# A nanobody against translation initiation factor 6

The surface this nanobody covers on translation initiation factor 6, from Nitrososphaerota, is made of loops and parts of helices. It mixes aliphatic and aromatic side chains with exposed backbone groups and an acidic stretch along one edge.

Target sequence: MSRAAAKPHGIYLESFFGTAEVGLFAVPTESLCLVPPQLKPRQKRLIRDVLGVTVVSTTLAGSILLSPMAVGNSNGILLSNMVLDEELKAIKRKAGDLNVDVIEGKYTAIGNLVLANDEAALASEILPRKVIKKVQDTLGVEVVTGRIAERSYVGSLAVVTNMGGIVFAEVTEEEEKKLSEIFGVEIIPGTVNNGVRFVRSGIIANSKGAIIGSMTTGPELMTISRALGV

Starting nanobody: QVQLQESGGGLVQPGGSLRLSCTASESSSNIFLMGWYRQISGKERELVARISIQVDLTDYSDSVKGRFTITRDNTKNTVYLQMNSLKRGDTAVYYCNAGRFEGLFADQIWGQGTQVTVSS

Backbone model:
């Protein structure tokens, strides 16, 4: 009689601001999703319902490109040192018990430099120890440093949730296994938006669902669905 | 390659005013934030004021609120810091700063600094 509890709602295709690169504009966690204020109300409701989250409308560093400026999990949200007071206050008002902190130093695009779920974080080797400690304290997870496909911007190359992950298509089998061990979930190579290898640019996901860029092909969608368990 | 050119520093008496300007050498299309930090002798560099390029958001340190105003002119790739009611404690080197996207990184760019001295 009642709907089966706890099943993911699946995948929805979208374009934000006339582009299929929907992942550039949002920072999802299991409980919140940061989105720009200029996103259409229907699209904010879609994010709320598909991901089962509270939507927090804000810019970061005065930009609608939120993804480079933040990384989060169920324990917290770590923000670029370039975020403005009003933006930080907007997040804190809705964060509840989540840790909310900002990084220090010259590396400002923390969202492109850290990949995290609730098991672990992979942080770029270029980040200093002070920032690594901030990642560990804010996200409440063990932090491993490294690269993906010899690239330092690890956060931009993958989407990892508590159910699975998808990564830059040109990783080796050894890298796939290592990433899966780090995050405690299966991580599968793939593309989004008809061949885009930077998969985070086209995906907004948590353990419950995903919103994917509208140019994504059927075969890509099947891979993403299997990878993320949605 | 973006470079920042500050101007407008100098010597001023307590209670006086100065206006700093900072011009970016290239289009501001990938610059999202500009502002000033200062370094008081013997102290670490600290935020003074900053302004977003695309929206109407500003930050000020508590020590300058109500006395300093940051504004921008996007047509000139320039930001201005109007510094009123200057105090001896405002004496510092003032550095222009910009946040920009550089590929998948966001970098900070610094000017060479301009001295502001508040002294009778």
């Amino acid at each position: 009689m009642s709907r089966a509890a706890a099943k993911p709602h699946g995948i929805y295709l979208e374009s934000f601001f006339g582009t299929a690169e929907v992942g550039l504009f949002a920072v999802p966690t299991e409980s919140l999703c940061l989105v720009p204020p200029q996103l259409k109300p229907r699209q904010k409701r879609l994010i709320r319902d598909v991901l089962g989250v509270t939507v927090v409308s804000t810019t970061l560093a005065g930009s609608i490109l939120l993804s480079p400026m933040a990384v989060g999990n169920s324990n917290g949200i770590l923000l670029s040192n370039m975020v403005l007071d009003e933006e930080l206050k907007a997040i804190k008002r809705k964060a509840g018990d989540l840790n909310v902190d900002v990084i220090e130093g010259k590396y400002t695009a923390i969202g492109n430099l850290v990949l995290a779920n609730d098991e672990a974080a992979l942080a770029s080797e270029i980040l200093p120890r002070k920032v690594i400690k901030k990642v560990q304290d804010t996200l409440g997870v063990e932090v491993v440093t490294g690269r993906i496909a010899e690239r330092s911007y690890v956060g931009s190359l993958a989407v990892v949730t508590n159910m699975g992950g998808i990564v830059f298509a040109e990783v080796t089998e050894e890298e796939e296994k290592k990433l899966s061990e780090i995050f405690g979930v299966e991580i599968i190579p793939g593309t989004v938006n008809n061949g885009v290898r930077f998969v985070r640019s086209g995906i907004i996901a948590n353990s419950k669902g995903a919103i994917i860029g509208s140019m994504t092909t059927g075969p890509e969608l099947m891979t993403i669905s299997r990878a993320l368990g949605v | 390659q973006v470079q920042l050119q500050e101007s407008g520093g100098g010597l001023v008496q307590p209670g006086g005013s100065l206006r700093l300007s900072c011009t970016a050498s290239e289009s501001s299309s990938n610059i999202f934030l500009m502002g000033w930090y200062r370094q008081i002798s013997g102290k670490e560099r600290e935020l003074v004021a900053r302004i977003s390029i695309q929206v109407d958001l500003t930050d000020y340190s508590d020590s300058v609120k109500g006395r300093f105003t940051i504004t921008r002119d996007n047509t000139k790739n320039t930001v201005y810091l109007q510094m009123n009611s200057l105090k001896r404690g405002d004496t510092a080197v003032y550095y222009c700063n910009a946040g920009r996207f550089e590929g998948l990184f966001a970098d900070q760019i610094w000017g060479q600094g301009t001295q502001v001295t508040v002294s009778s």

Residues are numbered sequentially along each chain, not by an antibody scheme. All structures and binding effects described here are computed, and none is measured in an experiment.

At the start, the binder's CDR1 lies against target Ala61, Met69, Met82 and Leu84. CDR2 meets Gly62 and the stretch from Asn81 to Glu87, while CDR3 reaches from Leu65 across to Tyr153 and Phe198. Each round makes replacements in the parent, the best design up to that point, and is judged against it.

## Round 1: Phe32Trp and Leu104Tyr

With Phe32Trp in CDR1 and Leu104Tyr in CDR3, predicted affinity decreases sharply. Trp32 keeps the phenylalanine's contacts with target Ala61, Met69 and Met82, adds Ser63 and hydrogen-bonds to the Ala61 backbone. Tyr104 still meets target Asn112 and Phe198 but loses Tyr153. CDR2 gains hydrogen bonds, while binder Leu33, Val55 and Leu57 each give up some packing. The new polar contacts may not make up for a poorer fit, though this round cannot say which replacement is responsible. The parent stays.

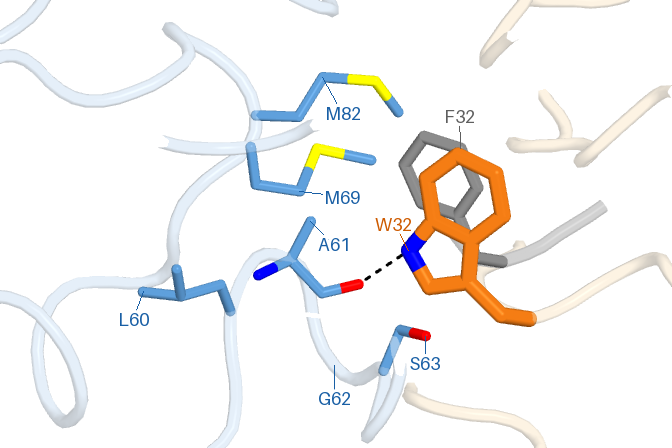
Phe32Trp near target Ala61, Ser63, Met69 and Met82, with the old side chain gray, the new one orange and target residues blue, as in all the close-ups. The close-ups each come from a single predicted structure, whose polar contacts are dashed; the text goes by what most predictions agree on, which may be fewer bonds.

## Round 2: Leu104Phe

Leu104Phe on its own is predicted to improve binding. Like leucine, Phe104 hydrogen-bonds through its backbone to target Asn112 and packs against Tyr153 and Phe198, and it now reaches Ser156 too. A broad, flat ring plausibly fills the space beside these aromatic residues more fully. This design becomes the parent.

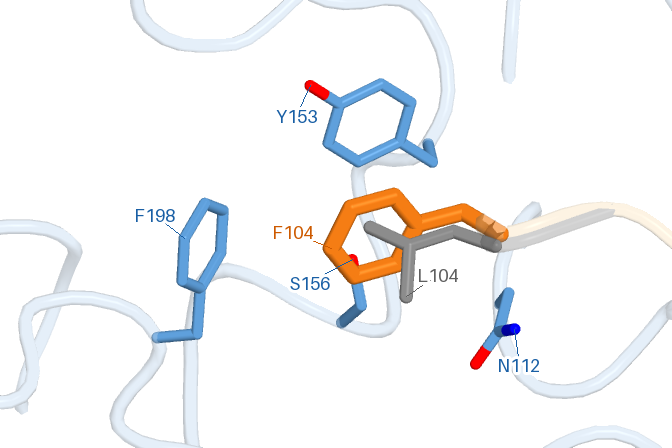
Leu104Phe among target Asn112, Tyr153, Ser156 and Phe198.

## Round 3: Arg50Trp

After Arg50Trp in CDR2, the modelled interface deteriorates severely. In the parent, Arg50 hydrogen-bonds to the backbone of target Val83 and rests against Leu84. The variant cannot be placed reliably on the target, so its contacts are unknown. Arginine's flexible chain ends in hydrogen-bond donors well suited to backbone carbonyls, an arrangement that a rigid indole probably cannot reproduce. Arg50 is kept.

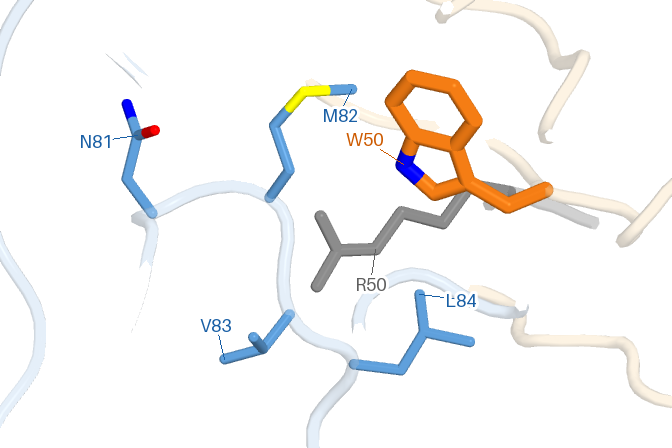
Arg50Trp beside target Asn81, Met82, Val83 and Leu84.

## Round 4: Ser52Ala and Ala106Ile

The design with Ser52Ala in CDR2 and Ala106Ile in CDR3 is expected to be a stronger binder. Ser52 packs against target Gly62, whereas Ala52 only grazes Gly62 and Leu84. Ile106 gives up the alanine's packing and backbone hydrogen bond with target Thr108, but keeps Ala109 and reaches Met82 and Tyr107.

Target Tyr107 also gains a hydrogen bond from the binder's framework Tyr37 and packing from binder Gln108, which leaves Met82. Closer engagement of this tyrosine is a plausible source of the gain, although neither replacement is tested alone. Both are carried forward.

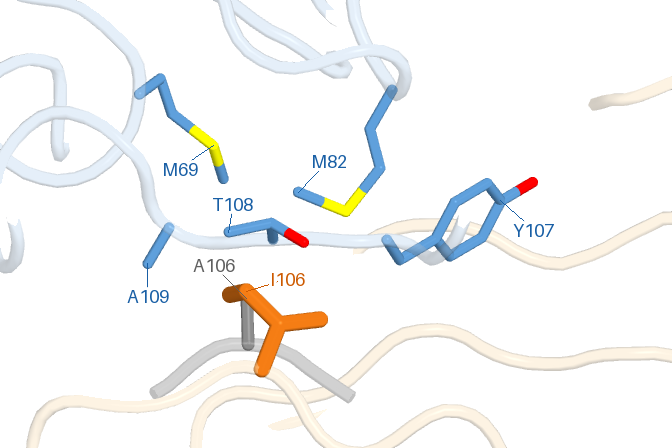
Ala106Ile with target Met69, Met82, Tyr107, Thr108 and Ala109.

## Round 5: Leu33Pro and Phe104Glu

Combining Leu33Pro in CDR1 with Phe104Glu gives a much lower predicted affinity. The parent's Leu33 lies against target Met82 and Tyr107, and its Phe104 against Tyr153, Ser156 and Phe198. No trustworthy binding geometry emerges for the variant. Proline could distort the backbone, and glutamate would bring a charge into a largely aromatic site, so either might do the damage. Neither is adopted.

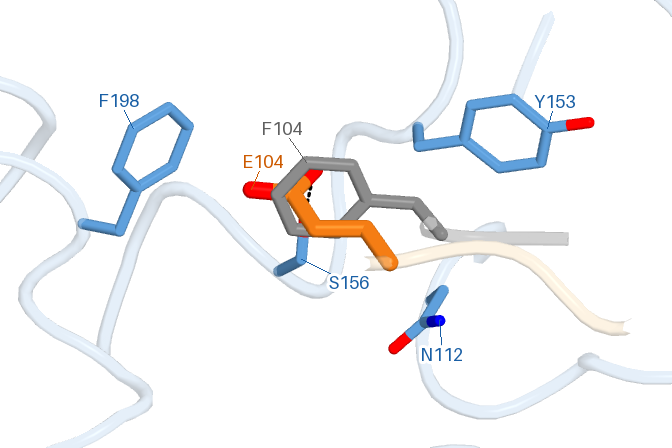
Phe104Glu with target Asn112, Tyr153, Ser156 and Phe198.

## Round 6: Phe104Leu and Gln108Glu

Making Phe104Leu and Gln108Glu together in CDR3 leaves predicted affinity essentially unchanged. In this background, leucine makes the same contacts as phenylalanine, including target Ser156. Glu108 preserves the glutamine's packing and its hydrogen bond to the backbone of target Tyr107, and also touches Lys106, a reasonable neighbour for an acid. Binder Asn97 now meets Tyr107 as well. The replacements may each be neutral or may offset one another, and the parent is retained.

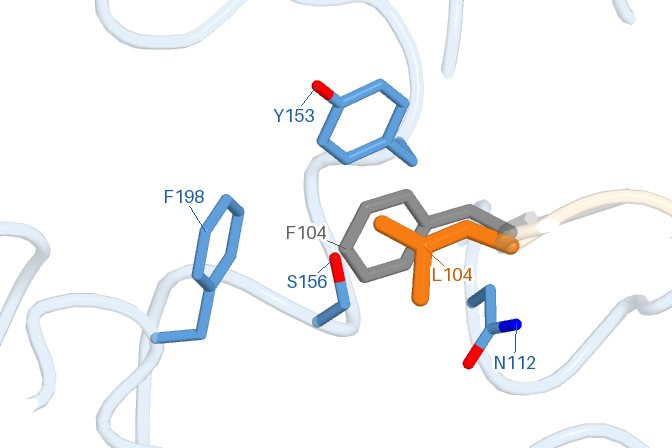
Phe104Leu beside target Asn112, Tyr153, Ser156 and Phe198.

## Round 7: Leu57Phe

Leu57Phe in CDR2 is predicted to impair binding severely. Both side chains pack against target Leu84, Glu86 and Glu87, and the only contact lost is elsewhere, between binder Ile106 and target Tyr107. These contacts do not explain so large a drop. The ring may simply fit this acidic edge less well than a branched chain. Leu57 remains.

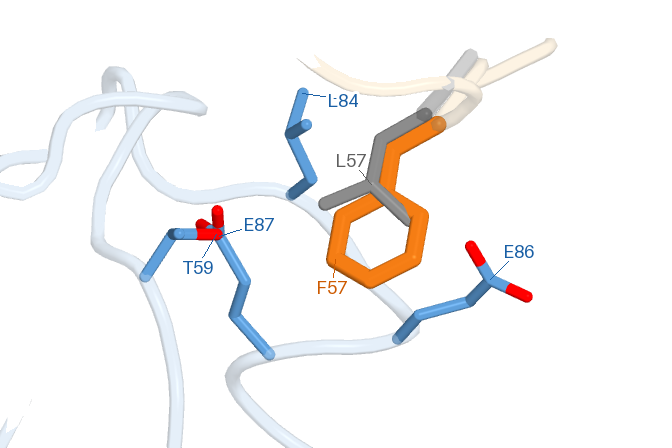
Leu57Phe near target Thr59, Leu84, Glu86 and Glu87.

## Round 8: Phe104Tyr

Phe104Tyr makes no appreciable difference to the modelled interface. Tyr104 keeps the backbone hydrogen bond to target Asn112 and the packing against Tyr153, Ser156 and Phe198, and adds packing on Asn112. The site seems to accept the hydroxyl without rewarding it, so Phe104 stays. This points to Trp32 as the likelier problem in round 1, though the parent there is different.

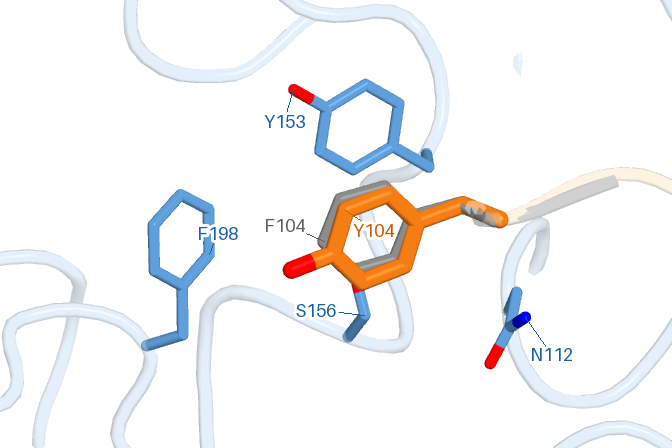
Phe104Tyr among target Asn112, Tyr153, Ser156 and Phe198.

## Round 9: Gly99Ala and Phe104Leu

With Gly99Ala and Phe104Leu, both in CDR3, the design is expected to bind about as well as the parent. Gly99 only brushes target Tyr107, while the alanine methyl packs against Met82. Leu104 again reproduces the phenylalanine's contacts, but binder Phe105 loses target Leu113. Together with round 6, this suggests that the advantage of phenylalanine over leucine depends on the surrounding residues. The parent is unchanged.

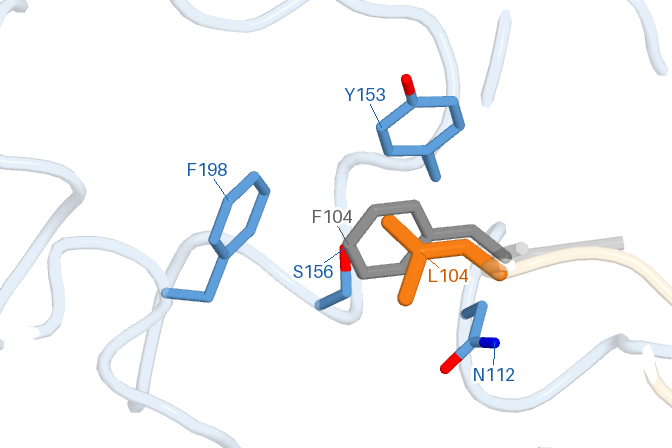
Phe104Leu with target Asn112, Tyr153, Ser156 and Phe198.

## Round 10: Asp59Tyr

Predicted affinity decreases steeply with Asp59Tyr in CDR2. Asp59 packs against target Leu84 and Asp85 and hydrogen-bonds to the Asp85 backbone, despite the nearby like charge. With tyrosine, the position of the binder becomes too uncertain to read contacts. Asp85 sits at the start of a helix, where free backbone NH groups often welcome a carboxylate, and that benefit may outweigh the repulsion. Asp59 is kept.

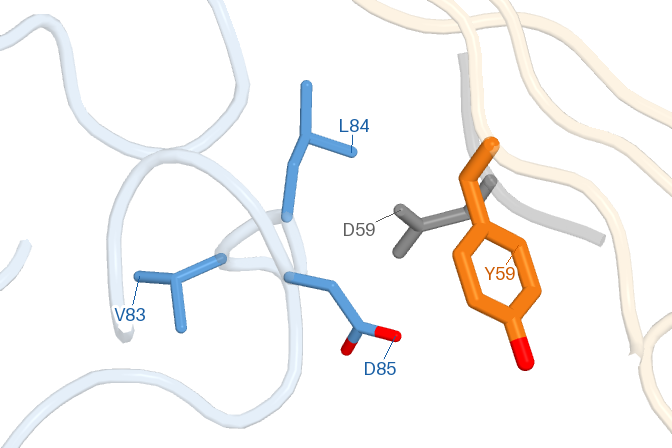
Asp59Tyr beside target Val83, Leu84 and Asp85.

## Round 11: Phe32Gly and Phe101Met

Phe32Gly in CDR1 and Phe101Met in CDR3 together give a design expected to be a far weaker binder. Gly32 loses the ring's packing on target Ala61, Met69 and Met82, and merely skims Ala61 and Gly62. Met101 holds target Ser63, Leu65 and Met69 but loses Pro68. Binder Phe104 trades Tyr153 for other neighbours, and the contacts of binder Tyr37 and Val55 with target Tyr107 and Gly62 lapse. Removing both rings probably leaves this hydrophobic patch underfilled, but their shares cannot be separated. The parent stands.

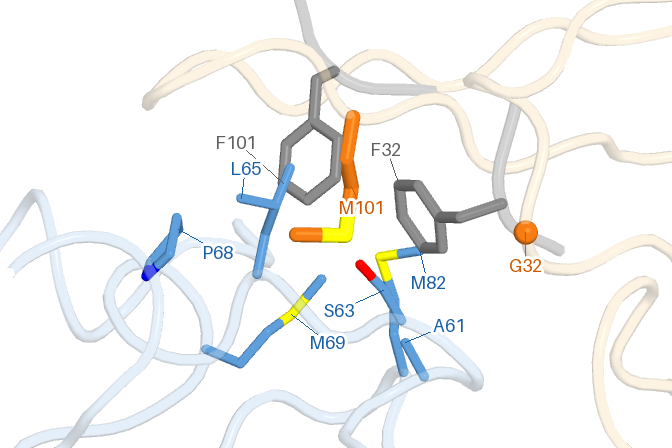
Phe32Gly and Phe101Met with target Ala61, Ser63, Leu65, Pro68, Met69 and Met82.

## Round 12: Gln54Arg

Predicted affinity holds steady after Gln54Arg in CDR2. Either side chain makes only glancing contact with target Gly62, and the new positive charge finds no partner on the target. The position appears to be peripheral, and Gln54 stays.

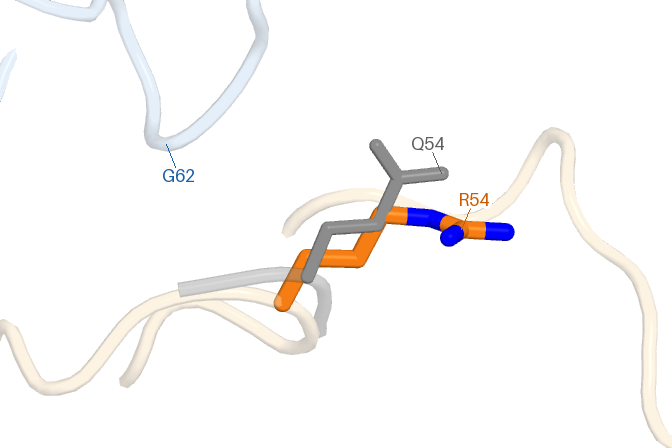
Gln54Arg near target Gly62.

## Round 13: Asp59Trp

The modelled interface deteriorates greatly with Asp59Trp. Tryptophan keeps contact with target Leu84 but loses the packing and hydrogen bond with Asp85, and the binder shifts on the target. Some new contacts form, while binder Phe32 leaves target Ala61 and Met82, and binder Tyr37 no longer bonds to Tyr107. As in round 10, a large aromatic seems unable to stand in for a short hydrogen-bond acceptor, even though it removes the like charge. The replacement is dropped.

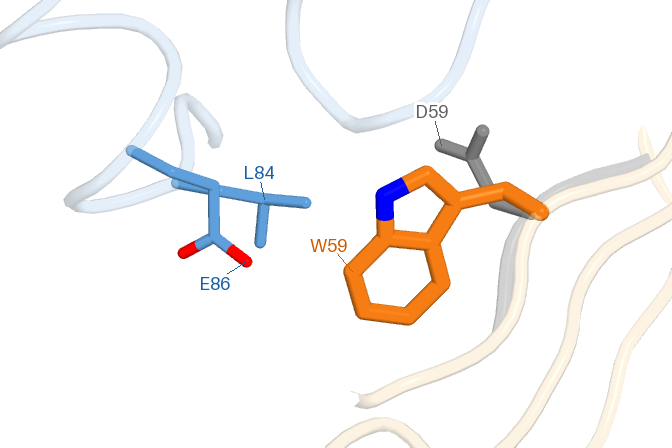
Asp59Trp near target Leu84 and Glu86, with the old binder laid onto the new pose.

## Round 14: Leu33Phe and Arg50Asn

The pair Leu33Phe and Arg50Asn is predicted to impair binding heavily. In the parent, Leu33 packs against target Met82 and Tyr107, while Arg50 lies along Met82 and Leu84 and bonds to the backbone of Asn81 and Val83. The variant has no dependable bound arrangement. Asparagine is probably too short to reach that backbone, and phenylalanine may crowd Met82, but neither effect is isolated. Both parent residues remain.

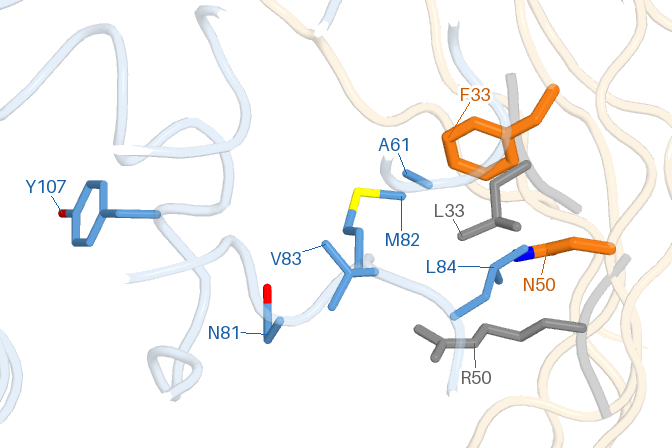
Leu33Phe and Arg50Asn with target Ala61, Asn81, Met82, Val83, Leu84 and Tyr107.

## Round 15: Gly99Tyr

Gly99Tyr is predicted neither to improve nor to impair binding noticeably. Where glycine hardly meets target Tyr107, tyrosine packs against Met82 and Thr108, and binder Phe32 gains Ser63. In exchange, binder Tyr37 loses its hydrogen bond to target Tyr107, Phe101 loses Pro68, and Phe104 loses Tyr153. Gains and losses seem to cancel, which also suggests that none of these lost contacts is indispensable. Gly99 is retained.

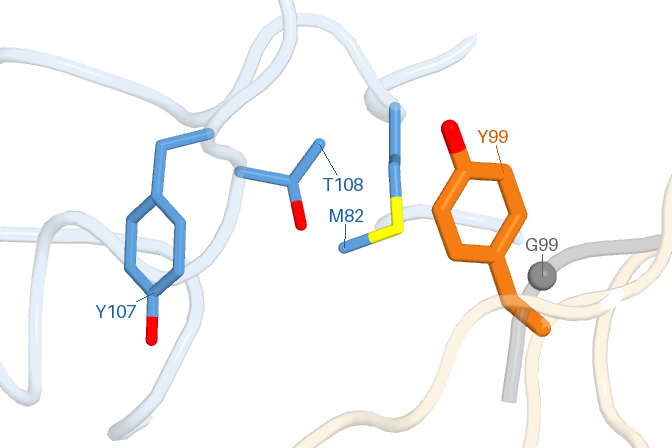
Gly99Tyr beside target Met82, Tyr107 and Thr108.

## Round 16: Phe32Ile

Predicted affinity increases with Phe32Ile in CDR1. Phenylalanine touches target Ala61, Met69 and Met82, whereas isoleucine packs against Met82 alone, so the contacts do not account for the gain. A compact, branched side chain may sit more comfortably here while still supplying hydrophobic bulk. That reading fits the poor predictions for the designs with tryptophan or glycine here, although each of those carries a second replacement. Ile32 is carried forward.

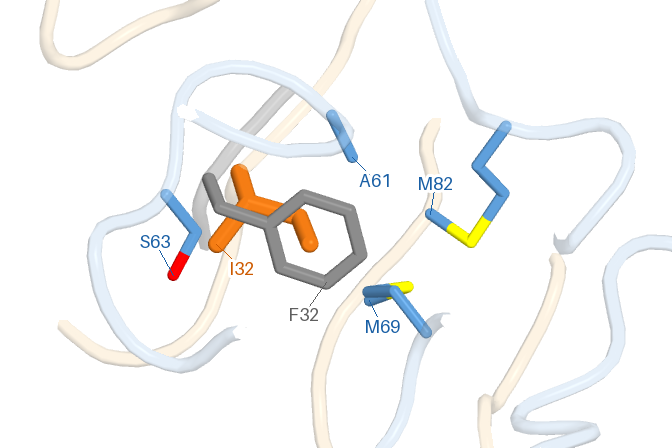
Phe32Ile with target Ala61, Ser63, Met69 and Met82.

## The resulting design

The best design overall is that of round 16, carrying Phe32Ile, Ser52Ala, Leu104Phe and Ala106Ile. Its predicted affinity is much higher than that of the starting nanobody, and its interface is modelled with confidence.

Final nanobody: QVQLQESGGGLVQPGGSLRLSCTASESSSNIILMGWYRQISGKERELVARIAIQVDLTDYSDSVKGRFTITRDNTKNTVYLQMNSLKRGDTAVYYCNAGRFEGFFIDQIWGQGTQVTVSS

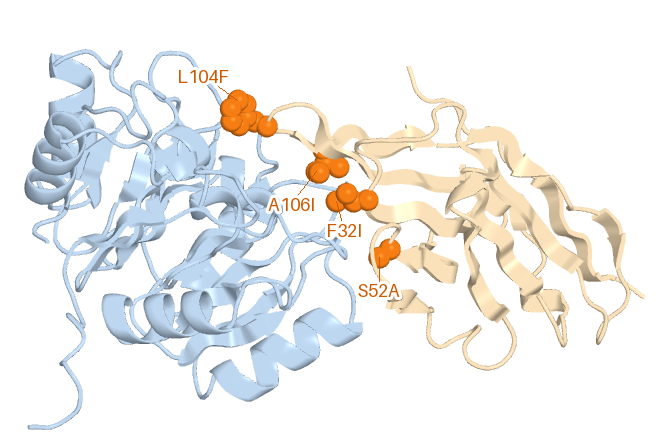
The whole final complex, with the target pale blue, the binder pale orange and the side chains that differ from the start as orange spheres.

## What this target wants from a binder

Around target Met82, Leu84 and Tyr107, the predictions favor medium-sized aliphatic side chains: Ile32, Leu33 and Ile106 on the binder, the last introduced together with Ala52. Binder Tyr37 and Gln108 add hydrogen bonds to Tyr107.

Along target Asn81 to Glu87, they favor keeping the binder's long hydrogen-bond donor Arg50, its short acceptor Asp59 and its branched Leu57. Every large aromatic tried at these positions sharply lowers predicted affinity.

Beside target Tyr153 and Phe198, binder position 104 suits an uncharged, largely hydrophobic side chain. Phenylalanine is preferred, with tyrosine comparable and leucine tolerated in some combinations. Binder Phe101 covers target Leu65, Pro68 and Met69, and Phe105 covers Leu113, Ile126 and Tyr153, though neither is varied alone. Binder positions 54 and 99 accept the replacements tried without predicted benefit.

With less certainty, because they appear only in pairs, the predictions argue against tryptophan or glycine at binder position 32, proline or phenylalanine at 33, asparagine at 50, methionine at 101 and glutamate at 104. Overall, they favor side chains that fit and preserve the hydrogen bonds to the target's backbone over those that merely add contacts.